The target is a GYD domain-containing protein from Natrialbaceae.

Target sequence: MPTYVTLWQYTQQGAQTIRESPERINRIEERFAEVGGELREFYMLMGRYDTITISEFPDDETAAQAILSVTEDGNVSSETSKAFSRESTRALLDGLP

Starting nanobody binder, numbered sequentially along the chain: EVQLVESGGGLVQPGGSLRLSCAASGFTFEDFAMSWVRQAPGKGLEWIGRIDSDGDTEYNPSLKSLVTISRDNSKNTLYLQMNSLRAEDTATYYCARLSSVSGRAYYWGQGTTVTVSS

All structures and binding changes are computed predictions, not measurements.

## Trial 1: Arg97Asn/Ser100Glu

Arg97Asn/Ser100Glu, in the binder's CDR3 loop, is predicted to impair binding to the target. The pair removes a positive charge and adds a negative one. Neither the starting design nor the variant is placed reliably on the target, so contacts cannot explain the result. The starting design remains the template, the best design so far and the basis for the next change.

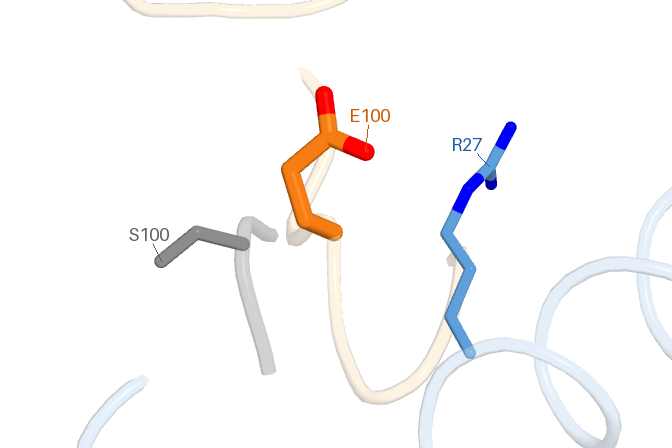
Ser100Glu near target Arg27, with the old binder overlaid on the new pose; the old side chain is gray, the new one orange and the target residue blue. Here and below, any dashes link polar atoms that lie close in one sampled model; the text follows the consensus of the predictions, so the two can differ.

## Trial 2: Tyr107Trp

Per the model, Tyr107Trp in CDR3 probably boosts affinity for the target. The binder now adopts a defined pose, with Trp107 resting against target Glu38. The larger indole ring may give the loop more surface with which to settle against the target strand. This variant becomes the template.

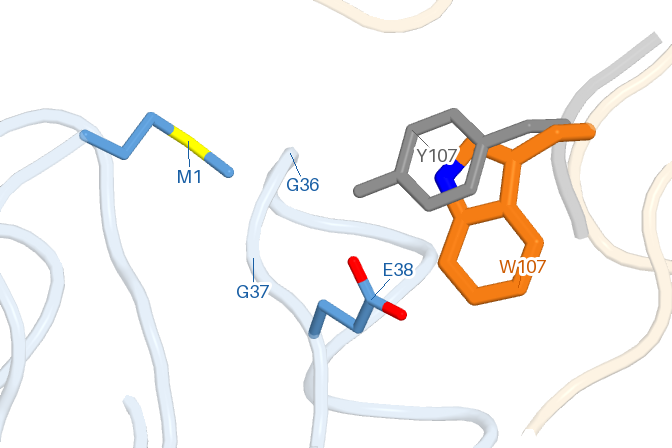
Tyr107Trp with target Met1, Gly36, Gly37 and Glu38.

## Trial 3: Arg97Lys

Where Arg97Lys is made, the binder's predicted affinity slips. In the template, Arg97 forms a salt bridge with target Glu38, whereas the lysine variant has no dependable binding pose. Both residues are positive, which suggests that arginine's longer reach or its broad guanidinium group matters in addition to charge. Arg97 is retained.

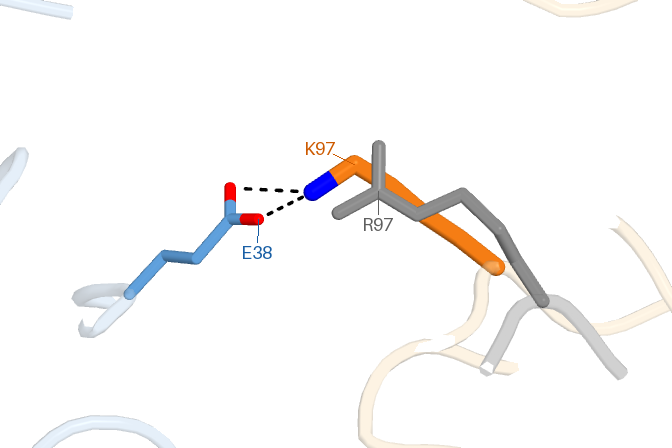
Arg97Lys beside target Glu38.

## Trial 4: Val101Leu

Our calculations indicate that Val101Leu in CDR3 is roughly neutral toward complex formation. Valine lies along the target strand at Leu39, Arg40 and Glu41. Leucine keeps the Leu39 contact and reaches Glu29 on the target helix, while binder Arg104 loses its salt bridge to target Glu30. The site seems to tolerate a somewhat larger aliphatic side chain without benefiting from it, and the template keeps valine.

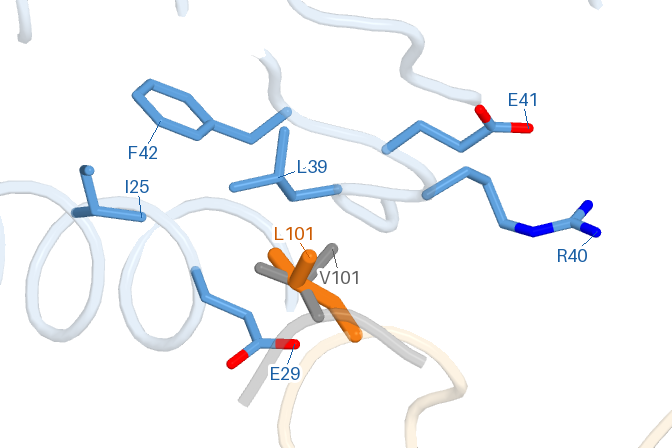
Val101Leu with target Ile25, Glu29 and Leu39 through Phe42.

## Trial 5: Arg97His/Tyr106His

With Arg97His/Tyr106His, the modelled binder appears to bind much less tightly. In the template, Arg97 pairs with target Glu38, and Tyr106, also in CDR3, covers Glu29, Glu30 and Ala33 on the target helix. The variant cannot be positioned with confidence. Histidine is shorter than either residue and mostly uncharged, so it may fill neither role, although the two effects are not separated. Neither change is kept.

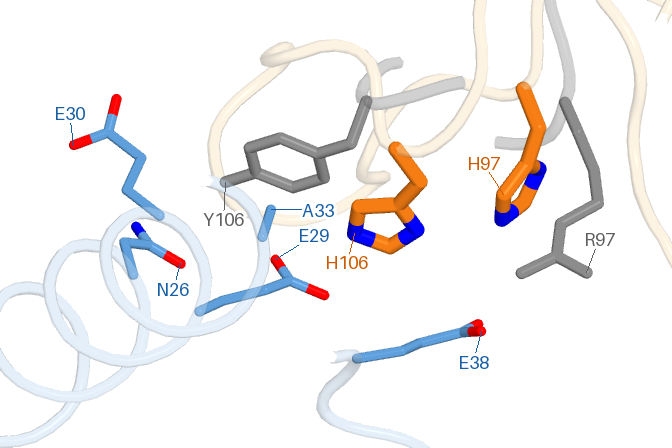
Arg97His/Tyr106His overlaid on the template's pose, with target Asn26, Glu29, Glu30, Ala33 and Glu38.

## Trial 6: Tyr106Arg

The Tyr106Arg change seems to hurt predicted binding severely. Tyrosine's contacts with target Glu29, Glu30 and Ala33 give way to an uncertain pose. A positive charge might look suitable beside two glutamates, but this position probably depends on nonpolar contact with the alanine and the glutamates' methylene groups. The template is unchanged.

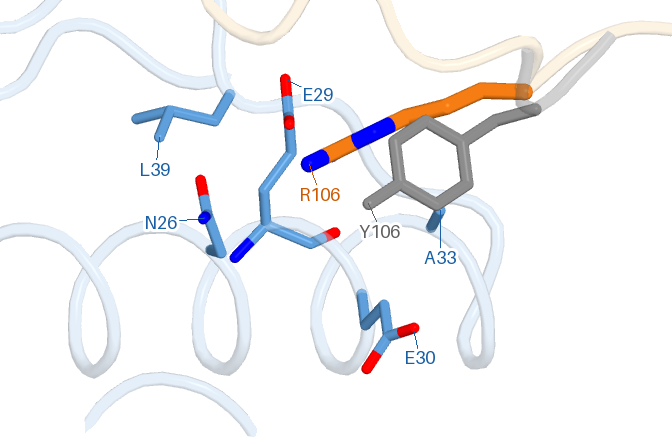
Tyr106Arg overlaid on the template's pose, with target Asn26, Glu29, Glu30, Ala33 and Leu39.

## Trial 7: Val101Gln

Val101Gln is predicted to impair binding greatly. Valine sits against target Leu39, Arg40 and Glu41, but with glutamine no reliable complex emerges. Since the similarly sized leucine is tolerated, polarity is the likelier problem: an amide is costly to bury beside target Leu39 without hydrogen-bond partners. Val101 stays.

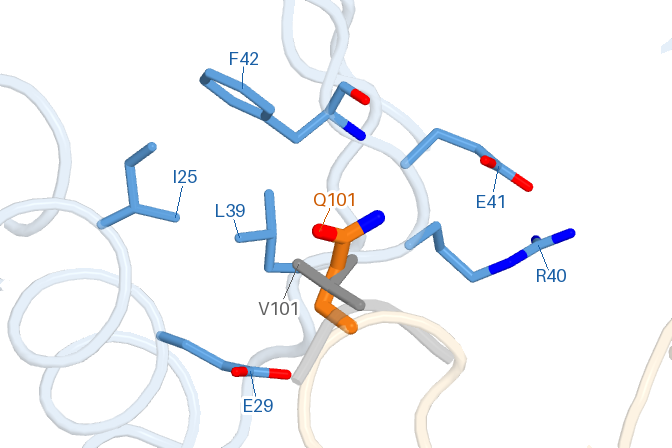
Val101Gln with target Ile25, Glu29 and Leu39 through Phe42.

## Trial 8: Phe32Arg/Ser99Gly

Per the model, Phe32Arg/Ser99Gly probably boosts affinity by a large margin. In CDR1, Phe32 only grazes target Glu38 and Arg40. Arg32 lies against both and forms salt bridges with target Glu38 and Glu56, which may outweigh its proximity to the positive Arg40.

In CDR3, Gly99 gives up serine's hydrogen bond to target Glu29, and the backbone of binder Ser100 bonds to that glutamate instead. Ser100 also trades its bond to the backbone of target Arg40 for one to Glu38 and rests against Arg40, while binder Arg104 loses its bridge to target Glu30. Charge pairing and a more flexible loop could both contribute, and neither change can be credited alone. Both enter the template.

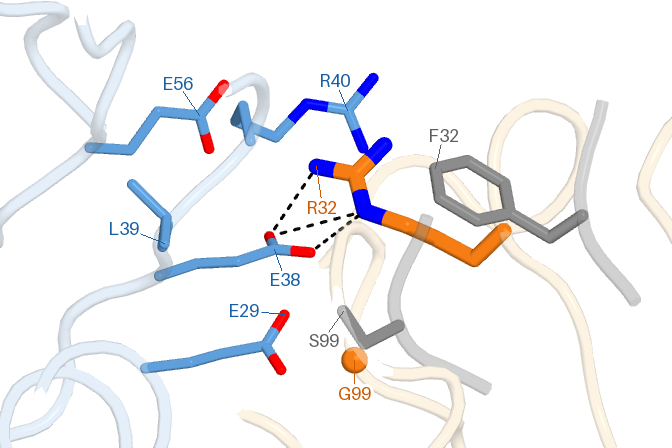
Phe32Arg/Ser99Gly with target Glu29, Glu38, Leu39, Arg40 and Glu56.

## Trial 9: Arg104Ser/Tyr106Asn

Where Arg104Ser/Tyr106Asn is made in CDR3, computed affinity falls sharply. Arg104 touches target Asn26, whereas serine finds no lasting partner. Tyr106 hydrogen-bonds to target Glu29 and covers Glu29, Glu30 and Ala33, which asparagine merely brushes. Salt bridges from binder Arg32 to target Glu56 and from binder Arg97 to target Glu38 also disappear, suggesting that shorter side chains at the helix loosen the wider interface. The pair is discarded.

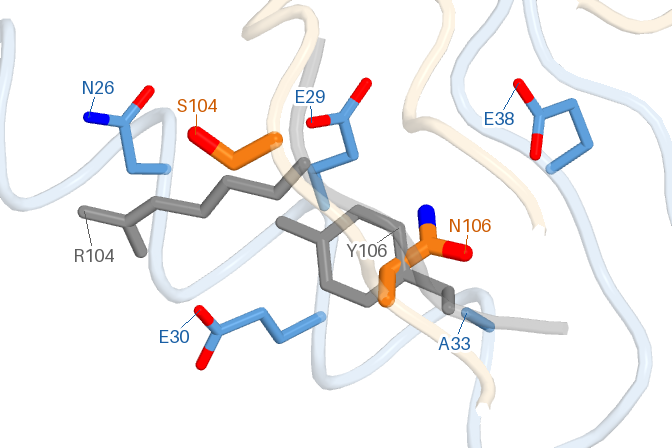
Arg104Ser/Tyr106Asn with target Asn26, Glu29, Glu30, Ala33 and Glu38.

## Trial 10: Ser53Asp

Our calculations indicate that Ser53Asp in CDR2 is essentially neutral toward complex formation. Neither residue makes persistent contact with the target, so the added negative charge probably lies too far from the acidic site to matter. The template keeps Ser53.

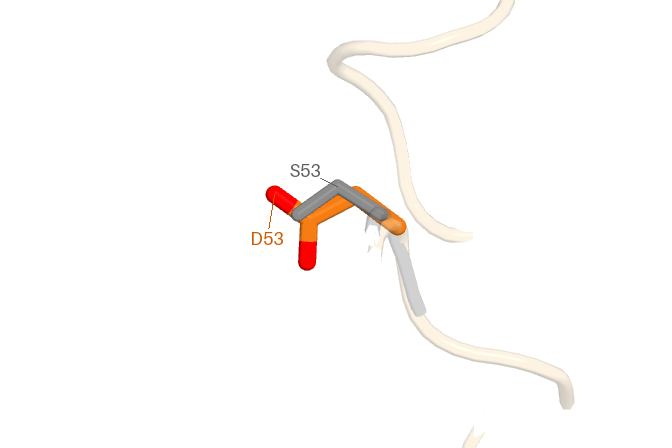
Ser53Asp, with no target residue close enough to be drawn.

## Trial 11: Tyr106Leu

With Tyr106Leu, the modelled binder appears to bind more tightly. Leucine gives up tyrosine's hydrogen bond to target Glu29 but still covers Glu29, Glu30 and Ala33, and binder Ser102 gains contact with target Asn26. The hydroxyl and aromatic ring therefore seem dispensable, and a compact hydrophobic side chain may seat the loop better on the helix. Leu106 joins the template.

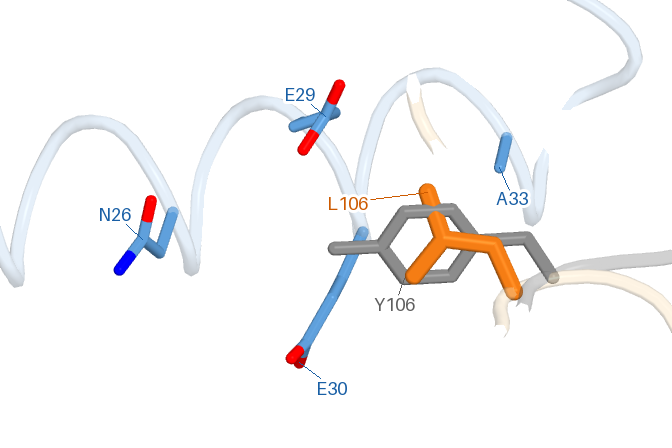
Tyr106Leu with target Asn26, Glu29, Glu30 and Ala33.

## Trial 12: Arg32Phe/Trp107Tyr

The Arg32Phe/Trp107Tyr pair seems to hurt predicted binding severely. Restoring these starting residues removes the arginine that bridges target Glu38 and Glu56 and the tryptophan that now leans on target Ala33, and the pose becomes uncertain. Their separate costs are unknown, but Gly99 and Leu106 appear insufficient to hold the binder in place. The template keeps Arg32 and Trp107.

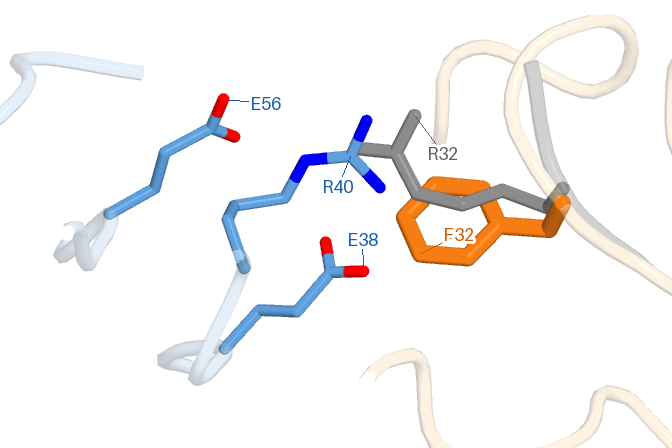
Arg32Phe overlaid on the template's pose, with target Glu38, Arg40 and Glu56.

## Trial 13: Asp31Trp

Asp31Trp in CDR1 is predicted to impair binding. Aspartate makes only glancing contact with target Arg40, and tryptophan makes no stable contact at all. Binder Trp107 gains contact with target Glu38, but binder Arg32 no longer rests against Arg40. The bulky ring may disturb Arg32, or the aspartate may help offset the two nearby positive charges. Asp31 is retained.

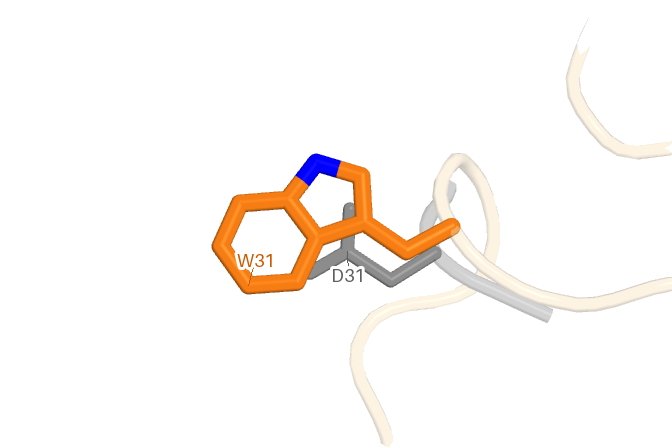
Asp31Trp, with no target residue near enough to be shown.

## Trial 14: Leu106Asn

Per the model, Leu106Asn probably lowers affinity greatly. Leucine spans target Glu29, Glu30 and Ala33, whereas asparagine keeps only Ala33, and binder Arg32 also loses contact with target Arg40. Because leucine and asparagine are similar in size, the result points to a need for hydrophobic character at this position. Leu106 stays.

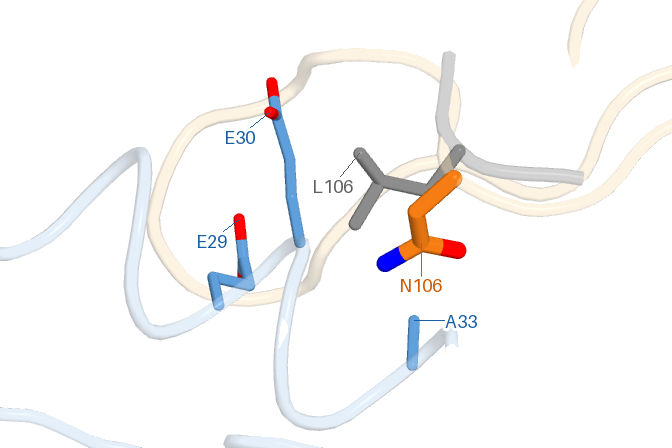
Leu106Asn with target Glu29, Glu30 and Ala33.

## Trial 15: Val101Tyr

Where Val101Tyr is made, predicted affinity slips. Valine contacts target Leu39, Glu41 and Phe42. Tyrosine contacts Ile25, Glu29, Leu39 and Phe42, keeps the backbone hydrogen bond to Glu29 and adds a bond to the backbone of Phe42. Other CDR3 residues gain contacts with target Glu30 and Glu38. However, binder Ser100 loses its hydrogen bond to target Glu38, and binder Arg32 parts from target Arg40. The large ring may shift the binder at a cost that the new contacts do not repay. The template is unchanged.

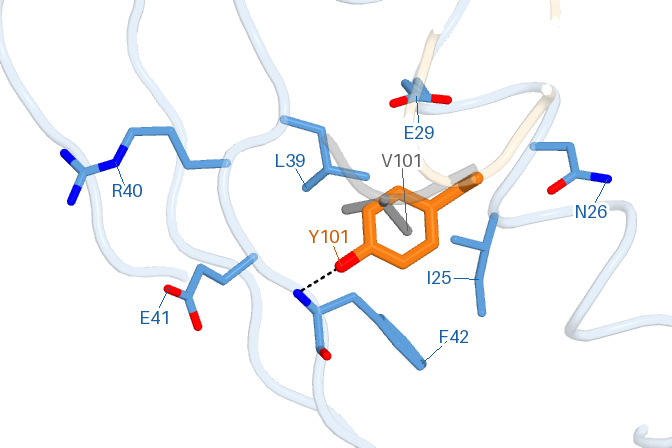
Val101Tyr with target Ile25, Asn26, Glu29 and Leu39 through Phe42.

## Trial 16: Arg32Tyr/Gly99Ser

Our calculations indicate that Arg32Tyr/Gly99Ser strongly disfavors complex formation. Tyr32 touches and hydrogen-bonds to target Glu38 but cannot replace arginine's salt bridges to Glu38 and Glu56. Ser99 regains its bond to target Glu29, while binder Ser100 loses its bonds to Glu29 and Glu38 and returns to the backbone of target Arg40. New links from binder Arg104 to target Asn26 and Glu29 apparently do not compensate. This largely reverses the rearrangement of trial 8, again without separating the two positions. Neither change is kept.

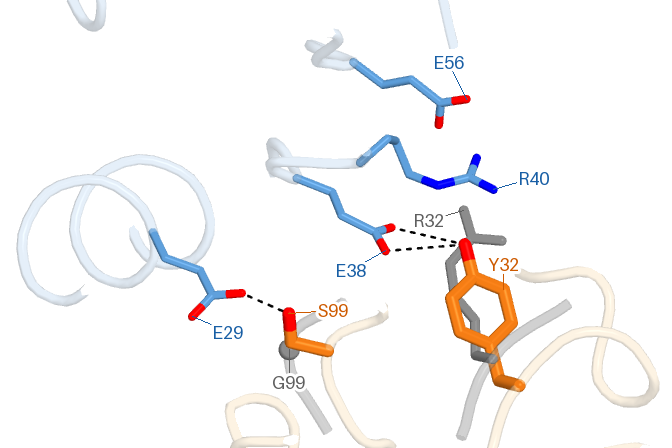
Arg32Tyr/Gly99Ser with target Glu29, Glu38, Arg40 and Glu56.

## Final design and target preferences

The best design is the template from trial 11, which carries Phe32Arg/Ser99Gly/Tyr106Leu/Tyr107Trp. It has a confidently modelled interface and is predicted to bind far better than the starting design.

Final sequence: EVQLVESGGGLVQPGGSLRLSCAASGFTFEDRAMSWVRQAPGKGLEWIGRIDSDGDTEYNPSLKSLVTISRDNSKNTLYLQMNSLRAEDTATYYCARLGSVSGRALWWGQGTTVTVSS

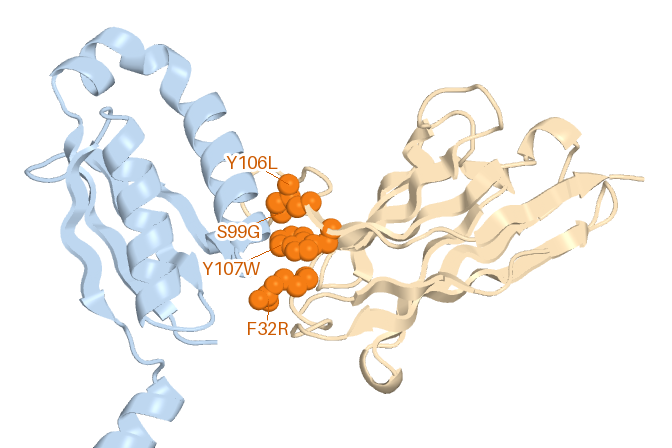
The final complex, with the target pale blue, the binder pale orange and the side chains that differ from the start as orange spheres.

The predictions favor a binder that meets this acidic helix-and-strand surface with well-placed arginines and compact hydrophobic residues. Binder Arg97 pairs with target Glu38, and binder Arg32 with Glu38 and Glu56. Arg32 is favored together with Gly99, a combination in which the backbone of binder residues 100 to 102 hydrogen-bonds to target Glu29. Binder Arg104 bridges to target Glu23, though its contribution is not isolated.

The favored nonpolar residues are valine or leucine at binder position 101, against target Leu39; leucine at 106, across target Glu29, Glu30 and Ala33; and tryptophan at 107, beside Ala33.

The predictions disfavor lysine at 97, glutamine or tyrosine at 101, arginine or asparagine at 106, and tryptophan at 31. On this target, neither a complementary charge nor extra contacts ensure better predicted binding, because each side chain apparently must also suit its site in shape and polarity.